The target was an Rv3235 family protein from Micromonosporaceae, and the sequence used may represent just one of its domains.

Target sequence: GASARPRRPAPQAGEPPAPPPHPAAQRFVGMCVEILNGYRPAAHLRQVTHPKHCAAVTDQLTRRTVRVRMSPSHAARQGSLVRVRRMLVSEPLPGVAELVAVLEQGTTAWAMAVRLERQTRPAPGTSTWLCTLVQVV

Starting sequence of the 85-residue minibinder: MIERIKSLIEALKAAFQQATKTEDAVALAFLVSKAFSALEMAKNPESDPEEVRKAYEKVKRDFRDFVEEKKKQGIKIKFNEDVLN

The two are predicted to dock like this:
């Protein structure tokens, strides 16, 4: 895990501080987990996903949802739900966040890698950080 | 280059599946994420090939270091070791 304490740069004069990616990352992954567990419609990803990439991101999660429902752990009505075991977020470039989440369902674990990009002028009703890529490992 | 990155990704996924500690699984998932970024750059014809190579080599080196550290702990990870050559 990352142990270094990042130093936040001072905001430039006359410009509001750029929002950090961590709350957006937690929100995006939380929404994905709710979708995987069947608590949230996949259409809600539009709020947190760049329009150019929304179809691909939704397809990735929809395909994984099938595997979650077909899991032996899920077949019991009180079977294991998908949980976030651990998440790491980094900002390797300004306005580009990379995160990974380790997800668990019963004894099965997998990873989800996500890229978020900060929008300079976010559209109304959308997040400042939007997902541009999801890869389920 | 694309095929090399794909092979590295498969080895990283195999290691991830074998990880017993959550922190190890997270570290390997992070390397998978970096490998996917390198693969995406490799597929984009506008990307600088030298930057793709550097990204690939960094992930490969970090995976090699991870494997060596696990070996010191008595943990052997089974994967296609040719990816580290």
């Amino acid at each position: 895990g990352a142990s270094a304490r990042p130093r936040r740069p001072a905001p430039q004069a006359g410009e509001p501080p750029a929002p950090p990616p961590h709350p957006a990352a937690q929100r995006f992954v939380g929404m994905c987990v709710e979708i995987l567990n069947g608590y949230r419609p996949a259409a809600h990803l539009r709020q947190v996903t760049h329009p150019k990439h929304c179809a691909a991101v939704t397809d990735q999660l929809t395909r994984r949802t099938v595997r979650v429902r077909m899991s032996p752990s899920h077949a019991a009505r009180q079977g294991s739900l998908v949980r976030v075991r651990r998440m790491l977020v980094s900002e390797p470039l300004p306005g580009v966040a990379e995160l990974v989440a380790v997800l668990e369902q019963g004894t099965t674990a997998w990873a989800m890698a996500v890229r978020l990009e900060r929008q300079t002028r976010p559209a109304p009703g959308t997040s400042t950080w939007l997902c541009t890529l999801v890869q389920v490992v | 280059m694309i095929e090399r990155i794909k092979s590295l990704i498969e080895a990283l996924k195999a290691a991830f599946q074998q990880a017993t500690k959550t922190e190890d699984a997270v570290a390997l998932a992070f390397l998978v994420s970096k490998a996917f970024s390198a693969l995406e750059m490799a597929k984009n014809p506008e990307s600088d090939p030298e930057e793709v190579r550097k990204a690939y080599e960094k992930v490969k080196r970090d995976f090699r270091d991870f494997v060596e550290e696990k070996k010191k702990q008595g943990i052997k990870i089974k994967f296609n070791e040719d990816v580290l050559n």

The site lay mostly on β-strands, where the target's hydrophobic L88, V100 and V102 were flanked by charged R85, R86 and E98, with V137 at the chain's end. The binder met it mainly through helix 2, helped by K13 and F16 in helix 1. Every structure and binding effect here was computed, not measured.

## Candidate 1: E23N

E23N left the modelled interaction about as strong as in the starting design. In binder helix 2, E23 had no consistent partner, whereas asparagine hydrogen-bonded to target R86. Binder F30 also lost touch with target S90, so the gain may have been offset. The edit was not kept.

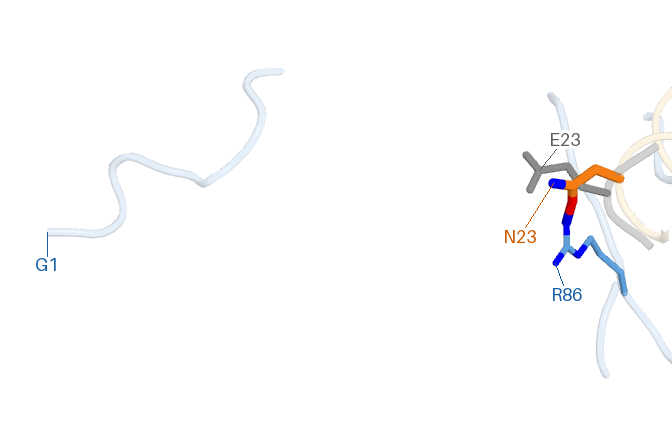
E23N near target G1 and R86, with the old side chain gray, the new one orange and target residues blue. Only one of the repeated predictions is pictured each time, with dashes for its possible hydrogen bonds; the discussion ignores those that don't recur across predictions.

## Candidate 2: S37V

With S37V, the binder was predicted to bind more weakly, and it could not be placed reliably. The serine in helix 2 had hydrogen-bonded to target E98. Valine has no hydroxyl and would probably leave that carboxylate beside a nonpolar group. Serine stayed.

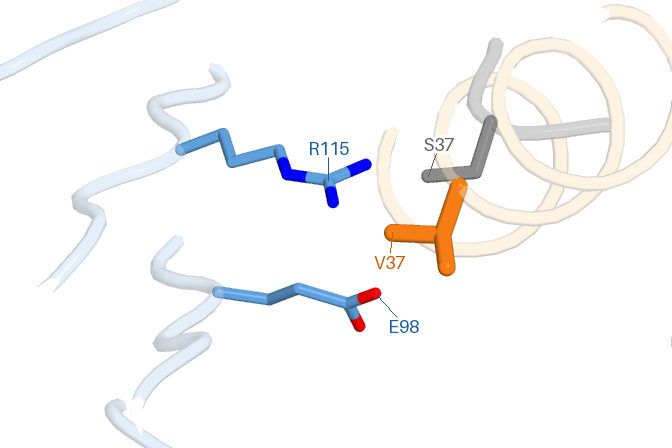
S37V with target E98 and R115.

## Candidate 3: A25Q

A25Q made the modelled interaction much stronger. Alanine in helix 2 had rested against target V102, and glutamine kept that contact while adding a hydrogen bond to target R85. Its methylenes and amide tip plausibly suited a spot where a hydrophobic patch met an arginine. Although binder V26 and F30 lost contact with target V102 and S90, respectively, this became the current lead.

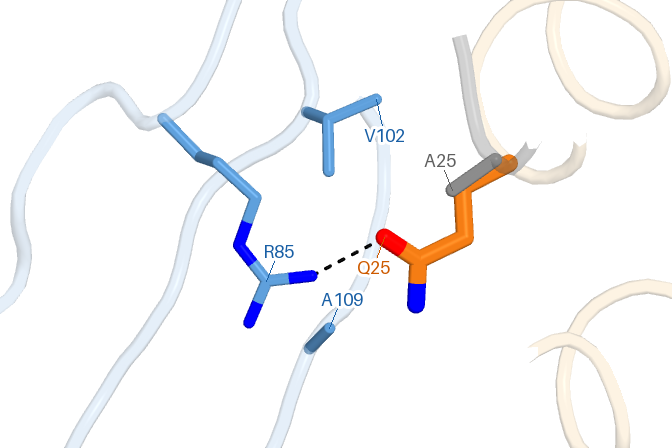
A25Q with target R85, V102 and A109.

## Candidate 4: K13L

The K13L variant was predicted to bind far more weakly than the current lead. Lysine and leucine both lay against target V137 from helix 1, so the contacts did not explain the drop. The lysine's charge may have mattered near the end of the target chain, and it was retained.

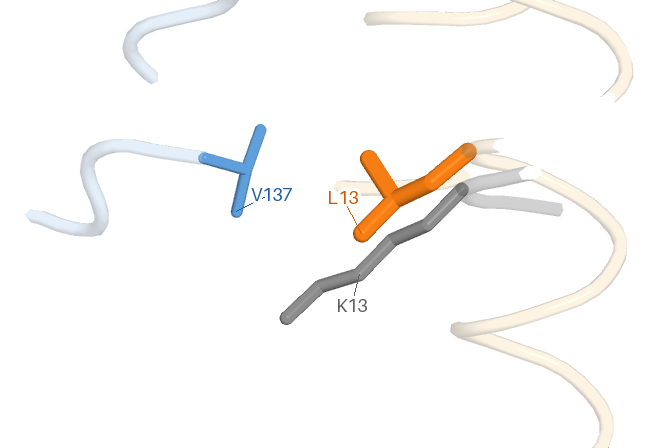
K13L beside target V137.

## Candidate 5: T22I, E23H, Q25D, F30W

Together, T22I, E23H, Q25D and F30W weakened the modelled interaction. All lay in helix 2. Where threonine had leaned on target R85 and R86, isoleucine only grazed R85, and H23 brushed R86 as lightly as glutamate had. D25 kept target V102 and turned the R85 hydrogen bond into a salt bridge, while W30 spread beyond target V100 to S90, E98 and L99. The added contacts brought no net benefit, but no single edit could be blamed. None was kept.

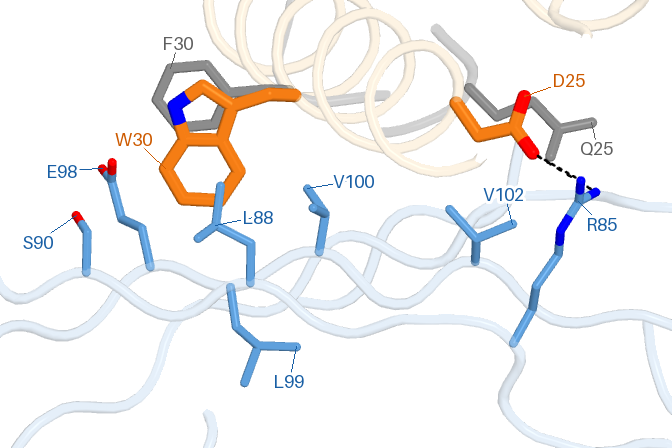
F30W and Q25D with target R85, L88, S90, E98, L99, V100 and V102.

## Candidate 6: T22K, A29E, F30W, S37D

Combining T22K, A29E, F30W and S37D gave much weaker predicted binding and no trustworthy placement. Binder T22 had contacted target R85 and R86, A29 and F30 had sat against target V100, and S37 had skimmed target R115. Lysine near arginines, glutamate against valine and aspartate near target E98 were all plausible liabilities, as was tryptophan's bulk. The set was discarded.

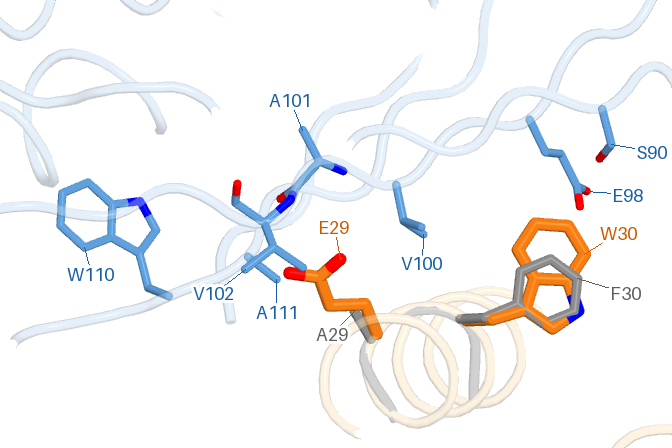
A29E and F30W laid onto the earlier pose, with target residues including S90, E98, V100 and V102.

## Candidate 7: F16Y

After F16Y, the modelled interaction was far weaker and the binder's position uncertain. The helix 1 phenylalanine had nestled among target A109, W110, A111 and V137. Tyrosine's extra hydroxyl may have lacked room or a partner in this arrangement, and the edit was dropped.

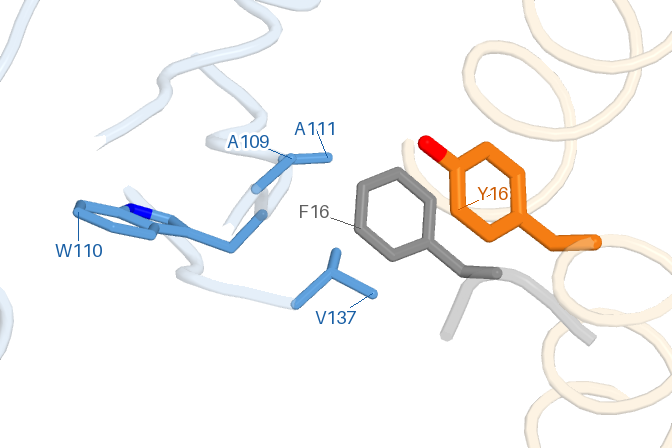
F16Y with target A109, W110, A111 and V137.

## Candidate 8: A29M

Predicted binding fell sharply with A29M, and no dependable binding mode emerged. Binder A29 had pressed its methyl group against target V100. Methionine is hydrophobic too, so size was the likelier problem: a long side chain could hold helix 2 off the strands. Alanine remained.

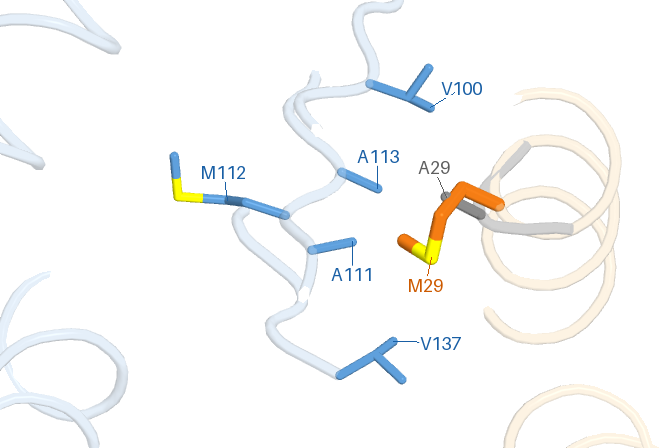
A29M with target V100, A111, M112, A113 and V137.

## Candidate 9: F16M

F16M was predicted to bind much more weakly, with no convincing docked structure. A flexible chain replaced the flat ring that had met target A109, W110, A111 and V137. Hydrophobicity alone apparently did not suffice at this binder position, and the current lead stood.

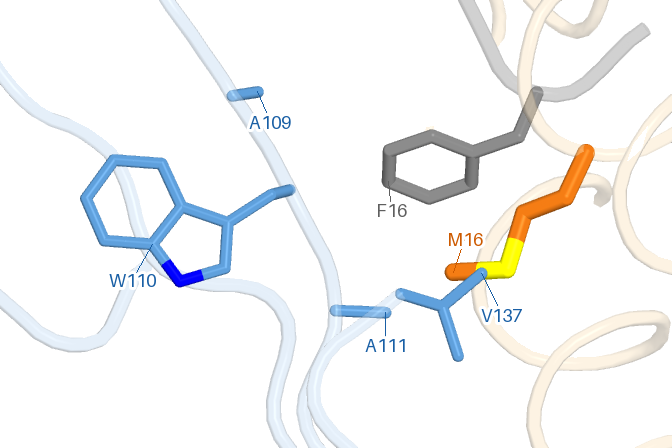
F16M with target A109, W110, A111 and V137.

## Candidate 10: F36V

F36V made no appreciable difference to the modelled interaction. Valine in helix 2 still touched target Q135, as phenylalanine had, suggesting that this contact did not need a large ring. The edit was not carried forward.

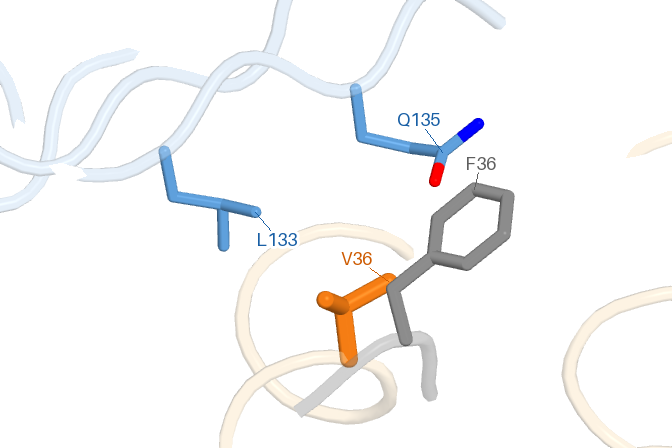
F36V with target L133 and Q135.

## Candidate 11: K13I, Q25T, F30M, F36Y

The modelled interaction became much weaker when K13I, Q25T, F30M and F36Y were made together, and the binder's placement was unreliable. These binder positions had contacted target V137, R85 and V102, V100, and Q135, respectively. Removing the lysine echoed K13L, and threonine was probably too short to reach R85 as glutamine had, but the effects could not be separated. All were dropped.

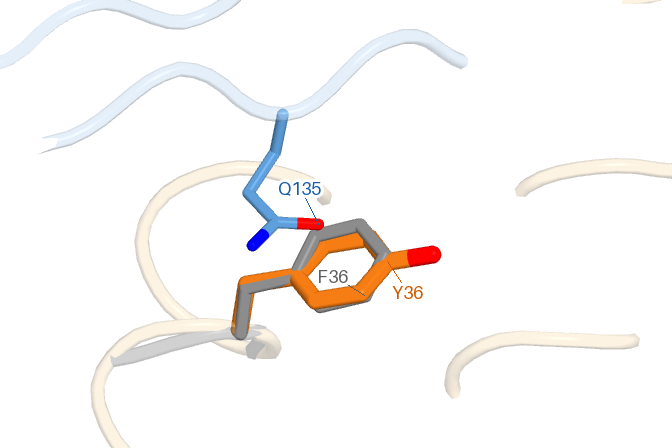
F36Y laid onto the earlier pose, beside target Q135.

## Candidate 12: K13E

K13E left the binder predicted to bind far more weakly, without a well-defined position. Lysine had lain against target V137, whose terminal carboxylate might repel glutamate. A preference for positive charge would fit the leucine and isoleucine variants too, although no salt bridge had been seen. K13 stayed.

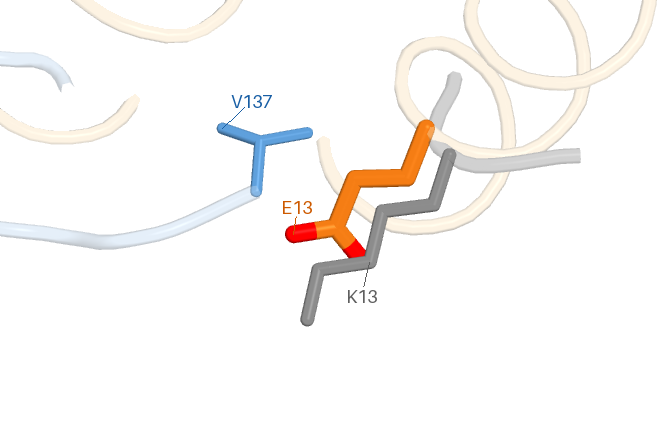
K13E beside target V137.

## Candidate 13: T22L

With T22L, the binder was predicted to bind more tightly. Leucine in helix 2 kept threonine's contacts with target R85 and R86 and also reached target V102, while binder S37 regained its hydrogen bond to target E98. Leucine probably fitted the valine and the arginines' aliphatic stems, and it favors helices more than β-branched threonine or isoleucine does. This became the current lead.

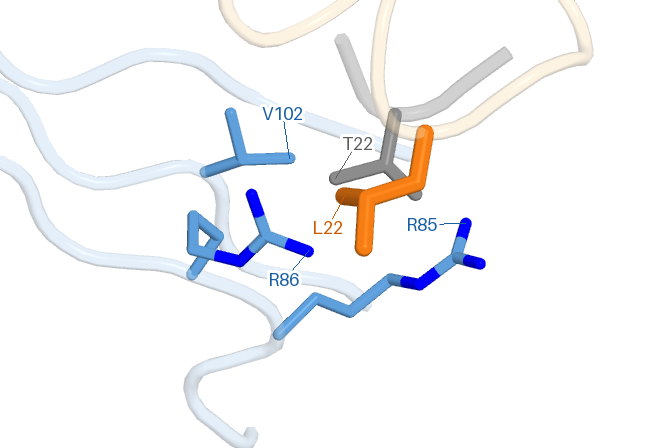
T22L with target R85, R86 and V102.

## Candidate 14: Q17L, E23R, S33E, F36M

Q17L, E23R, S33E and F36M together yielded a far weaker modelled interaction, with the binder docked differently. Binder E23 had by then formed a salt bridge with target R86, but arginine, now like-charged, found no lasting partner. Position 17 in helix 1 moved from the fringe of target A109 and V137 to S90. Position 33 left light contacts with target V100 and A113 for a salt bridge with R85, and position 36 moved from target Q135 to R86. Glutamate may have been too large and charged for the serine's place, though this was not isolated. The set was rejected.

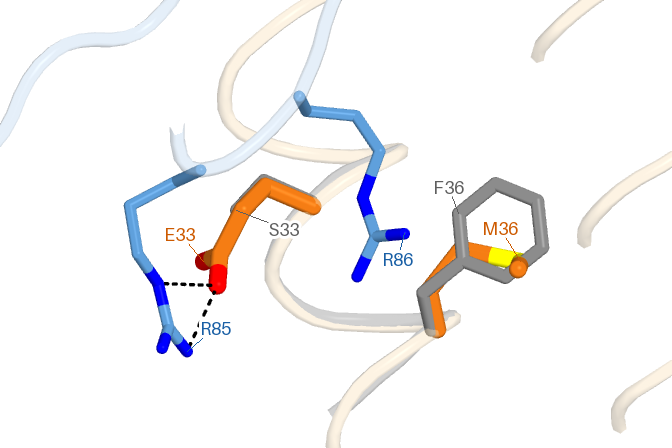
S33E and F36M with target R85 and R86, with the old binder laid onto the new pose.

## Candidate 15: K13M, A29P, V32F, K34R

The variant carrying K13M, A29P, V32F and K34R was predicted to bind much more weakly and had no credible placement. Binder K13 and V32 had flanked target V137, A29 had lightly touched target V100, V102 and A111, and K34 had formed a salt bridge with target E98. Arginine preserved that charge, but proline could have disrupted helix 2, phenylalanine could have crowded V137, and the charge at position 13 was gone. None was adopted.

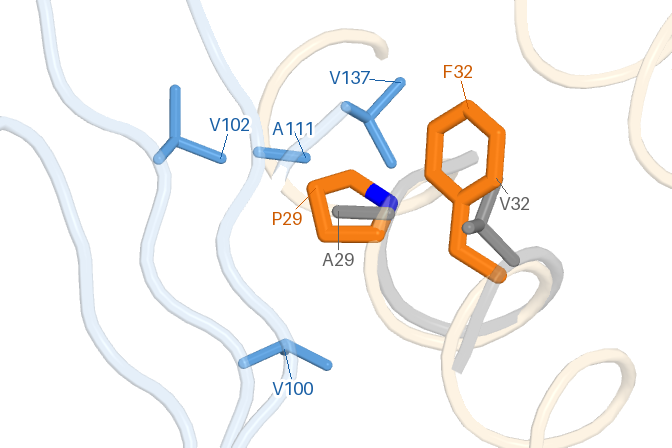
A29P and V32F laid onto the earlier pose, with target V100, V102, A111 and V137.

## Candidate 16: F16H, V32A, F36Y, E40Q

F16H, V32A, F36Y and E40Q jointly strengthened the modelled interaction, and the binder shifted on the site. In helix 2, E40 had only brushed target L133, whereas glutamine lay against target T132 and hydrogen-bonded to its side chain and backbone and to target R115. An amide suits such partners because it both donates and accepts hydrogen bonds. H16 met target V137 in place of phenylalanine's A109, W110 and A111, while A32 and Y36 kept target V137 and Q135, respectively.

Binder F30 gained target L88, V89 and L99, but binder K13 lost V137, and L22 lost R86 and V102. The new hydrogen bonds and broader packing may have outweighed those losses, though no edit could be credited alone. All four were kept.

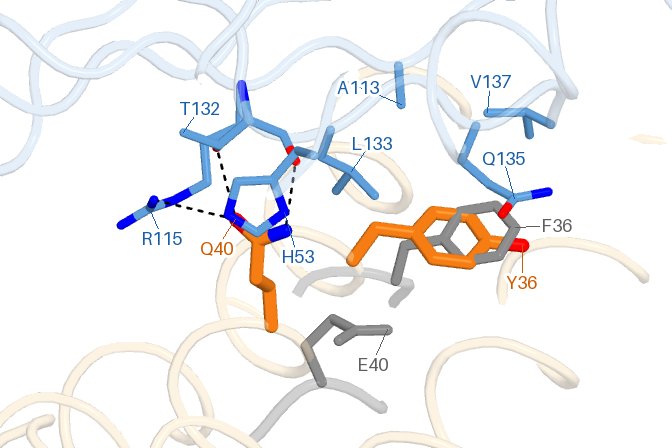
E40Q and F36Y with target residues including R115, T132, L133 and Q135.

## What the predictions favored

Candidate 16 was the best design overall, carrying F16H, T22L, A25Q, V32A, F36Y and E40Q. It was predicted to bind far more tightly than the starting design, with a confidently modelled interface.

Final sequence: MIERIKSLIEALKAAHQQATKLEDQVALAFLASKAYSALQMAKNPESDPEEVRKAYEKVKRDFRDFVEEKKKQGIKIKFNEDVLN

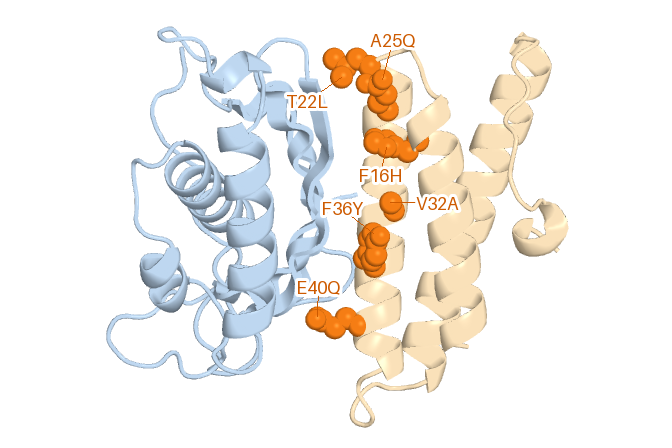
The final complex, with the target pale blue, the binder pale orange and side chains that differ from the start as orange spheres.

The predictions favored a helix lying close along the strands, with hydrophobic binder V26 and F30 covering the patch around target L88 and V100, and leucine at binder position 22 against target R85. Small residues suited binder positions 29, 32 and 33, with S33 hydrogen-bonding to the backbone of target L99. Polar partners completed the interface: binder K34 for target S90 and E98, S37 for E98 and R115, and Q40 for R115 and T132.

Glutamine at binder position 25 and lysine at 13 were also favored, although neither was among the final model's main contacts. Binder position 36 tolerated valine as well as aromatic rings. Position 16 was selective, with histidine accepted only alongside other edits and a shifted pose. The predictions argued against tyrosine or methionine there, replacing binder K13, adding bulk at A29 and removing the hydroxyl of S37.